# Substitutions in a nanobody facing a RelE/ParE toxin

The starting design was a 116-residue nanobody, modelled against the helices and a neighbouring strand of a bacterial RelE/ParE family toxin from a type II toxin-antitoxin system. Every structure and binding effect described here was computed, not measured.

Target sequence: MPQIKIIFYQEQNGKVPLLEWLDRLPNKVQTKCFVKLERLSQLGHELRRPEADLLRDNIYELRIGFQVINYRILYFFYKNQAIIVSHGLTKEKRVPPLEIDKAITNKNKFEQNPELHTYYQELS

Starting nanobody: QLQLVESGGGLVQAGGSMRLSCAASGSFDDYFVGWHRQAPGKQRELVAAILNEEPYYDDSVKGRFTISRDNTKNTVYLQMNSLKVEDTAVYYCARTRKYAVTDTYWGQGTQVTVSS

This is the structural model for those sequences.
Amino acid sequence: MPQIKIIFYQEQNGKVPLLEWLDRLPNKVQTKCFVKLERLSQLGHELRRPEADLLRDNIYELRIGFQVINYRILYFFYKNQAIIVSHGLTKEKRVPPLEIDKAITNKNKFEQNPELHTYYQELS
Amino acid sequence: QLQLVESGGGLVQAGGSMRLSCAASGSFDDYFVGWHRQAPGKQRELVAAILNEEPYYDDSVKGRFTISRDNTKNTVYLQMNSLKVEDTAVYYCARTRKYAVTDTYWGQGTQVTVSS
């Protein structure tokens, strides 16, 4: 199956919200997040409940559970060519509307200037 | 250019053990390394993965399979114990940059056949 490119949203100042969030997670959770991101890359729009769901304004949630803690990664599609990951959060009840608004803002910024908001991983 | 070479596959009796190796021409530092398998007529599925020293296992293999790595040899191992006929598949090693999930490099695959 063809993989769909995963791009991490980068802020204009160079920060990458998803990476900063991932680095604060326990190692087991971080590994599971990458497993789920790889699966998202393989399935794209075909990834559905219970693993992913549409929230609002074409913002999607990727669901990562570990023990009793619910993690979410918010993402959106760009021109059916890429999946842009906005940021991650820990969910207690629902994804807060403010977190969805943040992802919508990042989506709008990305669509206006994709190059400015694309994280390019350098080879070491 | 990165090259991944799987080895260790073959024929084994049910209940037996086998170790797969995935040798890379470059480092596994900061890479997500996974073993996937594909049985005839089925989708490729992730079986086990390792990021740094933290393993992940699919529920179908937990307790039977162990993933490990040897950074001095740039090699990732999959130790498979208590093998079942259902484990029959082509096993692929894959290496993905930690922060570039779509930059996955796949090996050629190695056949594992578990006979009853």

Residues are numbered sequentially along each chain, not by an antibody scheme.

Much of the nanobody gathered around two hydrophobic helix residues of the target, F34 and V35. F32 in CDR1 touched both, L51 in CDR2 lay against F34, and Y56 in CDR2 joined framework L46 on V35. The binder's E54 formed a salt bridge with target K28, and its H36 a hydrogen bond with target E38. In CDR3, K98 and Y99 also met target F34, while neighbouring residues reached toward both ends of the toxin chain.

Each design was made from the best one so far, the incumbent, and compared with it.

## F32S, Y56F and R97S

Combining F32S in CDR1, Y56F in CDR2 and R97S in CDR3 was predicted to impair binding. F32 had covered target F34 and V35, Y56 had touched V35, and R97 had leaned on target Q121. No reliable pose emerged, so the new contacts were unknown. Lost hydrophobic cover was one plausible cause, and the starting design stayed.

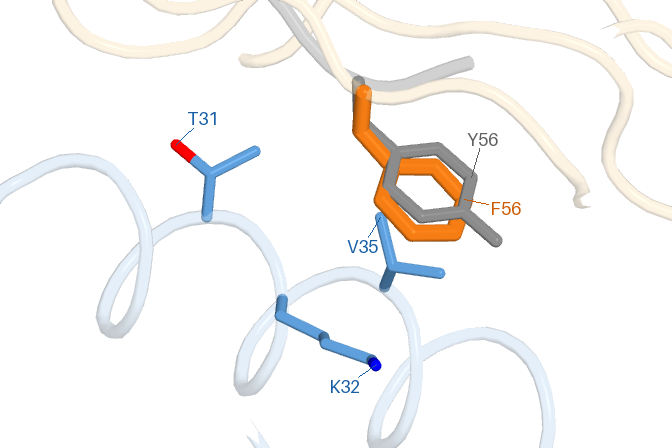
Y56F near target T31, K32 and V35, with the old side chain gray, the new one orange and target residues blue. In every panel, a dashed line is a polar contact in that particular model; the description keeps to bonds found in a majority of the models.

## Y56V and K98Y

With Y56V in CDR2 and K98Y in CDR3, computed binding went down sharply. Y56 had rested on target V35, while K98 had hydrogen-bonded to target Q30 and lain against F34. The variant could not be placed with confidence, so contacts offered no explanation, and neither substitution could be blamed alone.

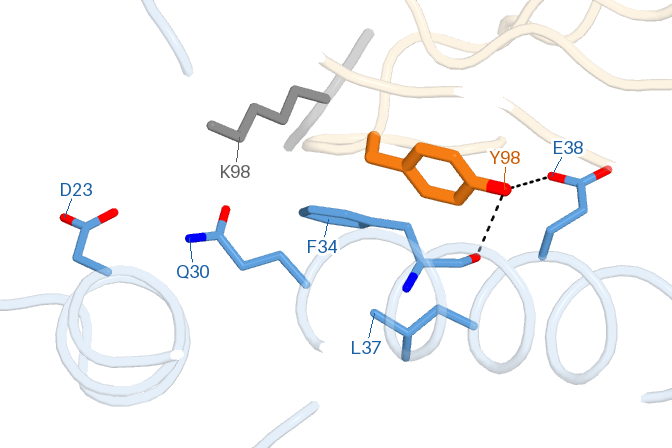
K98Y with target D23, Q30, F34, L37 and E38.

## K98Y

On its own, K98Y was predicted to stabilize the complex. The tyrosine gave up the lysine's bond to target Q30 but nestled against I6, F34, L37 and E38, hydrogen-bonding to both the side chain and backbone of E38. A ring tipped with a hydroxyl seemed well suited to this greasy patch with a polar edge.

Binder T102 also gained a bond to the backbone of target I6, although binder H36 and Y99 lost theirs to target E38 and D23. This design became the incumbent, suggesting that the previous loss came from Y56V or the pairing.

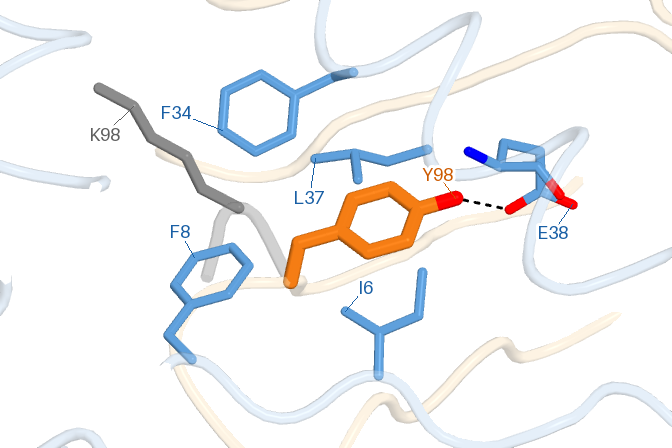
K98Y among target I6, F8, F34, L37 and E38, with the old binder laid onto the new pose.

## Y98R and V101A

Predicted affinity was far lower after the CDR3 substitutions Y98R and V101A. The arginine kept target F34 but turned to D23 and Q30, forming a salt bridge and a hydrogen bond. The alanine lost the valine's contact with target K5. Apparently a new charge pair could not repay the lost packing and bonds to E38.

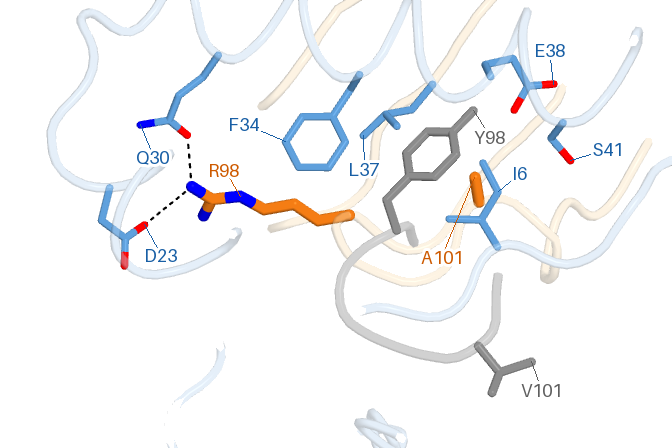
Y98R and V101A near target I6, D23, Q30 and F34, with the old binder overlaid on the new pose.

## Y98K and A100N

Restoring lysine through Y98K, together with A100N in the same loop, was expected to hurt. K98 returned to target Q30 and F34, abandoning the tyrosine's wider reach. N100 only grazed target Q121, whereas alanine had sat against Y120 and Q121. Either loss could have mattered.

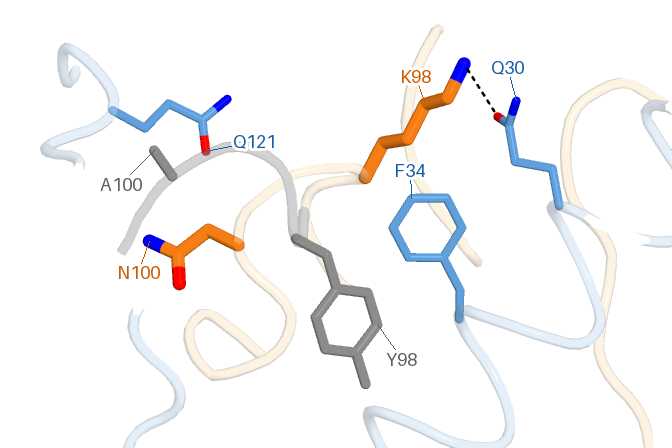
Y98K and A100N beside target Q30, F34 and Q121, with the old binder overlaid on the new pose.

## Y99R, D103T and T104R

The CDR3 trio Y99R, D103T and T104R was predicted to destabilize the complex. Position 99 left target L19 and F34 and lay against Y119 and Q121, while position 103 lost its faint contact with target K5. R104 retained the bond to target Q3 and added a salt bridge to E38. That gain seemed insufficient, though the individual effects could not be separated.

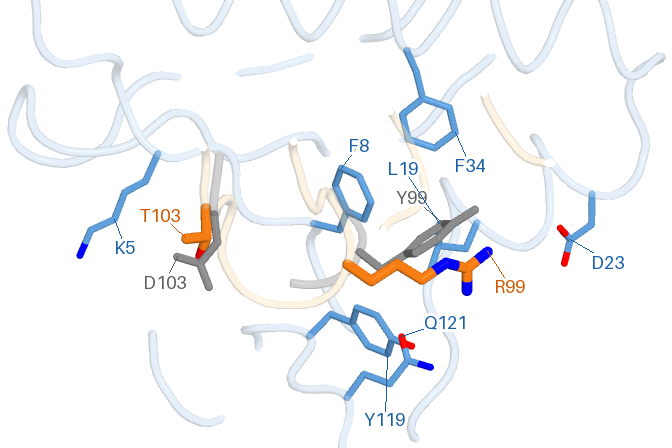
Y99R and D103T with target K5, L19, F34, Y119 and Q121.

## T104N

Computed binding went down with T104N alone, late in CDR3. Threonine had both touched and hydrogen-bonded to target Q3, whereas asparagine merely brushed Q3 and E38. Binder Y98 also lost target L37 and its bonds to E38, suggesting that this position helped set how the whole loop lay.

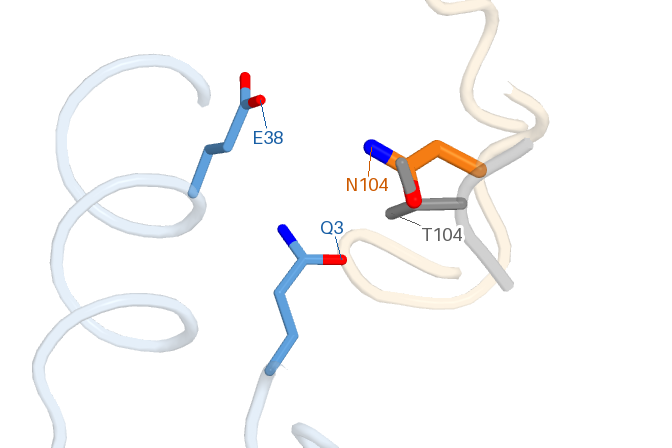
T104N beside target Q3 and E38.

## E54K, Y99I and T102W

E54K in CDR2, with Y99I and T102W in CDR3, was predicted to impair binding severely. Reversing the charge at 54 removed the salt bridge to target K28, and I99 made only glancing contact. W102 settled against target I6, F34, L37 and E38, while binder Y98 lost its L37 contact and E38 bonds. The bulky tryptophan may have competed with the tyrosine for the same space.

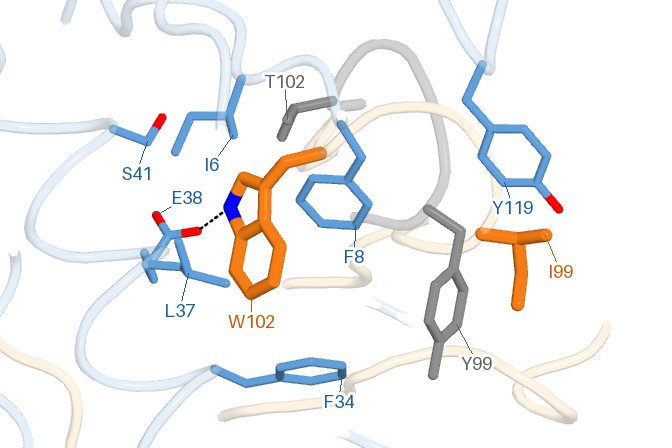
T102W and Y99I with target I6, F34, L37, E38 and Y119.

## Y98W, Y99I and V101S

Predicted affinity was lower for Y98W, Y99I and V101S, all in CDR3. The pose shifted: W98 reached toward target F8, L19 and L22, I99 took over L37 and E38, and S101 scarcely met K5. Binder F32 and L46 both came off target V35. The larger ring found plenty to touch, but perhaps at the expense of the surrounding fit.

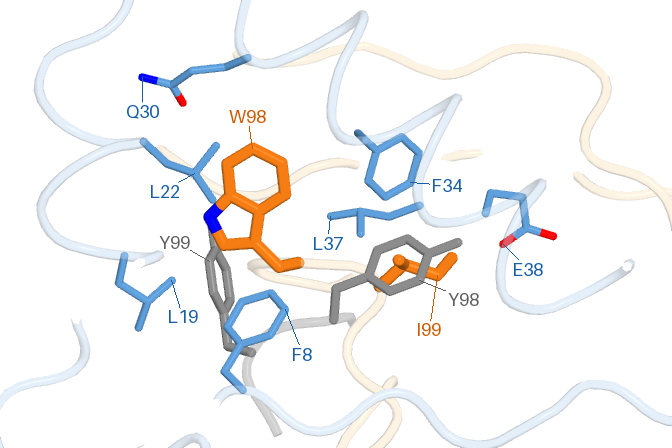
Y98W and Y99I among target F8, L19, L22, F34, L37 and E38.

## Y98A, Y99W and T104A

Another CDR3 set, Y98A, Y99W and T104A, was expected to hurt badly. A98 hardly reached target F8 and F34, A104 let go of target Q3, and binder T102 lost its bond to the backbone of target I6. W99 added contact with target F8, but that apparently fell well short of replacing the two trimmed side chains.

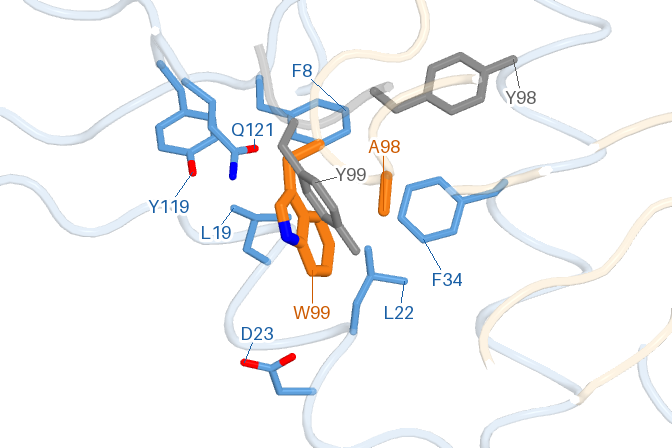
Y99W and Y98A near target F8, L19, F34 and Q121.

## L51M and Y98V

L51M in CDR2 and Y98V in CDR3 left computed binding about unchanged. Of the tyrosine's target partners, valine kept only F34, while methionine added Q30 to the leucine's T31 and F34. The contacts did not readily explain the tie. Methionine may have compensated, or a small hydrophobic residue may have sufficed at 98. The incumbent remained the K98Y design.

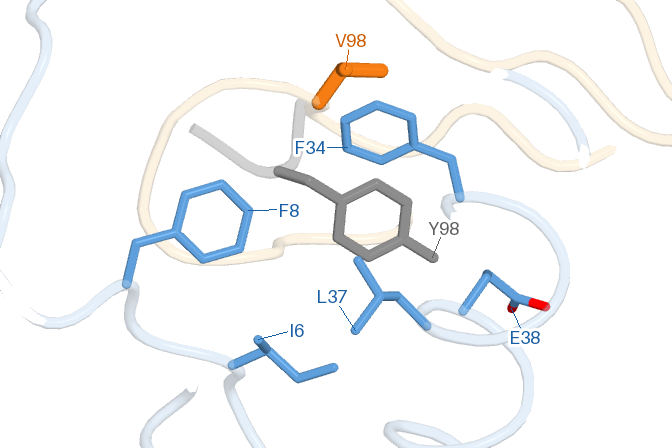
Y98V with target I6, F8, F34, L37 and E38.

## Y98G

Removing the side chain through Y98G was predicted to destabilize the complex. Glycine kept none of the tyrosine's contacts and only skimmed target Q121. Binder A100, V101 and T104 also lost interactions with target Y120, K5 and Q3, respectively. The tyrosine thus appeared to support its CDR3 neighbours as well as cover the target.

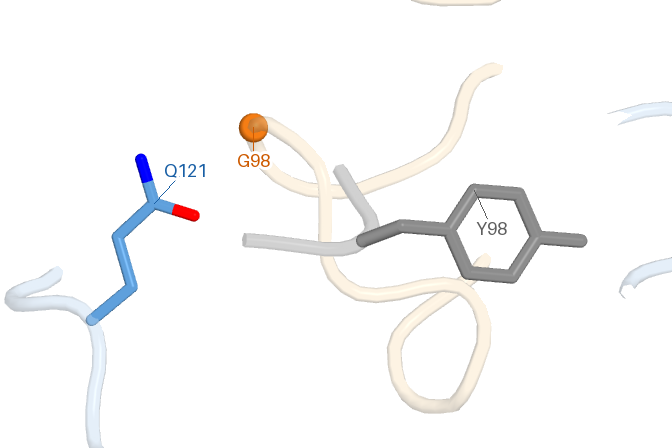
Y98G and target Q121, with the old binder laid onto the new pose.

## T96E

T96E, early in CDR3, lowered predicted affinity. Threonine had sat just within reach of target E38, and glutamate brought a second negative charge close to it. The pose moved, and binder Y98 lost target L37 and its bonds to E38. Repulsion between the two acids was the likely cause.

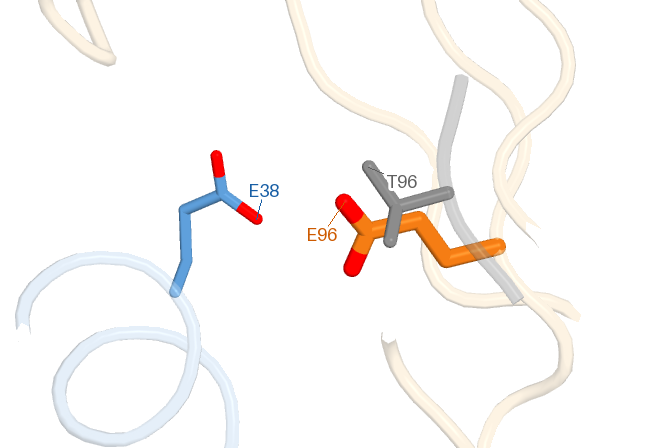
T96E beside target E38.

## R97D, A100G and T102S

Computed binding went up with R97D, A100G and T102S in CDR3. D97 gave up the arginine's contacts with target Q121 and L123, and G100 touched that end of the toxin only lightly. S102, however, kept the threonine's bond to the backbone of target I6 and used its own backbone to bond with K5 and the I6 backbone.

Smaller residues may have let the loop settle along the target's strand, despite binder T104 losing its bond to target Q3. No single substitution could be credited, and all three joined Y98 in the new incumbent.

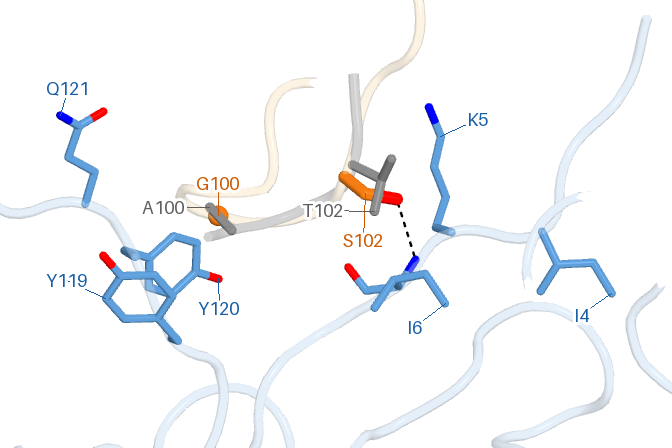
T102S and A100G with target I4, K5, I6, Y119, Y120 and Q121.

## F32L and Y99R

F32L in CDR1 and Y99R in CDR3 were together predicted to improve binding. Leucine kept the phenylalanine's target partners, F34, V35 and E38, and binder H36 gained contact with E38. In the incumbent, Y99 had lain against target Y119 and Q121; arginine only brushed Y119 and Y120. The smaller leucine might have allowed a closer fit, but the contacts left the gain largely unexplained. Both substitutions were carried forward.

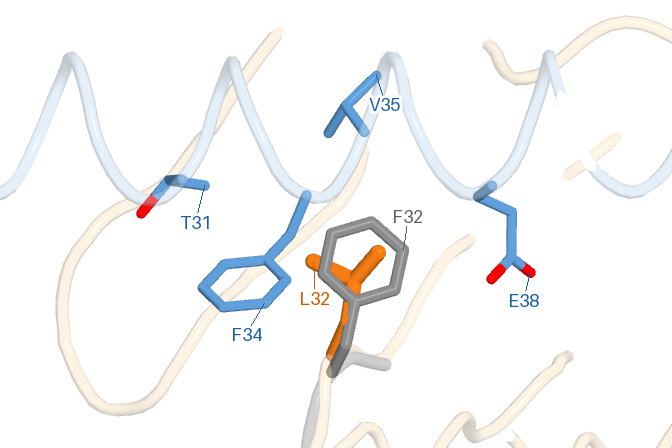
F32L against target T31, F34, V35 and E38.

## L32Y, R99I and G100I

L32Y in CDR1, with R99I and G100I in CDR3, was predicted to destabilize the complex greatly. L32 had fitted against target F34, V35 and E38, while the other two positions had made only light contact. With no dependable pose for the variant, crowding by the tyrosine or loss of glycine's flexibility remained conjecture.

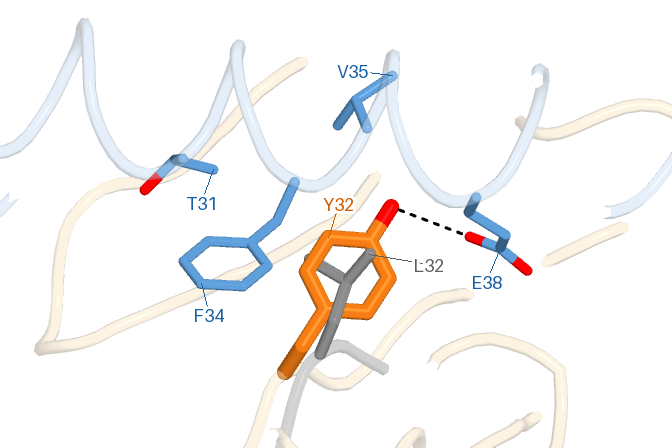
L32Y with target T31, F34, V35 and E38.

## E54D and G100R

Predicted affinity was much lower with E54D in CDR2 and G100R in CDR3. The shorter acid preserved the salt bridge to target K28 but lost T31, and arginine only skirted target Y120, Q121 and E122. Binder L32 and H36 came away from target E38, and Y98 from target F8, suggesting a wider loosening of the fit.

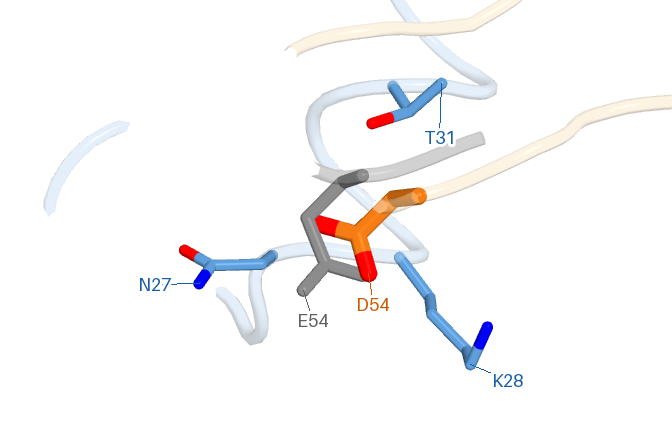
E54D near target N27, K28 and T31.

## E54D, Y56L and R99K

With E54D and Y56L in CDR2 and R99K in CDR3, computed binding went down steeply. Local contacts did not explain it: D54 kept the bridge to target K28 and added hydrogen bonds, L56 retained target K32 and V35 and added T31, and K99 met target Q121. The cost may have lain elsewhere, since binder L32 and H36 again left target E38, and S102 lost its bond to target K5. The incumbent stood.

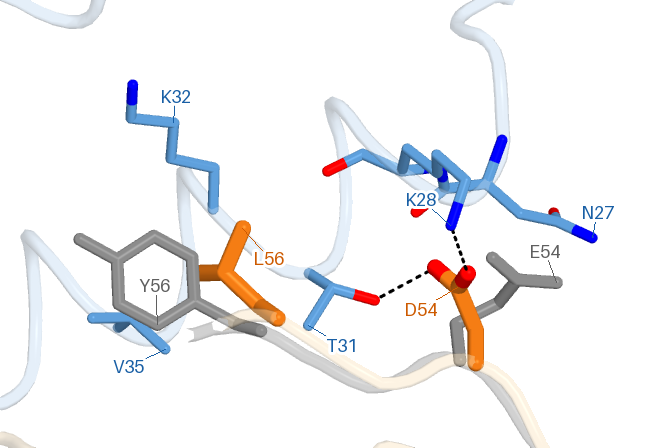
E54D and Y56L with target N27, K28, T31, K32 and V35.

## The best design: F32L, R97D, K98Y, Y99R, A100G and T102S

The best design overall was the one reached by adding F32L and Y99R.

Final sequence: QLQLVESGGGLVQAGGSMRLSCAASGSFDDYLVGWHRQAPGKQRELVAAILNEEPYYDDSVKGRFTISRDNTKNTVYLQMNSLKVEDTAVYYCARTDYRGVSDTYWGQGTQVTVSS

Its predicted affinity was far higher than that of the start, and its interface was modelled with confidence. Unchanged binder residues also took part: T96 hydrogen-bonded to target E38, H36 to target Q42 and framework W106 to target Q3, while D103 formed a salt bridge with target K5.

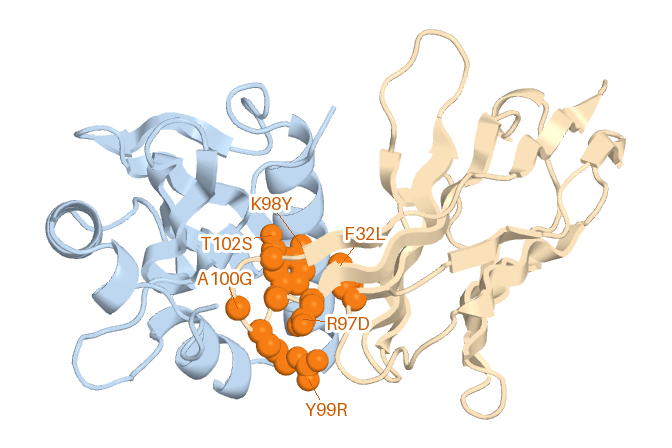
The final complex, with the target pale blue, the binder pale orange and side chains that differ from the start as orange spheres.

## What this target wanted from a binder

The predictions favored hydrophobic cover over target F34 and V35, supplied by binder L32, L46, L51 and Y56. At binder position 98 they favored tyrosine, which spanned target I6, F8, F34 and L37 and bonded to the backbone of E38. It was the only gain isolated by a single substitution, although valine tied with it when accompanied by L51M.

Along the target's Q3 to I7, the favored CDR3 had small residues at 100 and 102, backbone pairing with target I6, an acid facing target K5 and threonine at 104. Opposite target K28, glutamate remained the preferred residue at 54, though its replacements were tested only in combinations.

The predictions argued against an acid at 96, glycine at 98 and asparagine at 104, and less directly against bulk at 100 or 102 or losing the tyrosine at 56. Extra salt bridges and larger rings did not guarantee higher predicted affinity, so each new contact had to be weighed against what the rest of the interface gave up.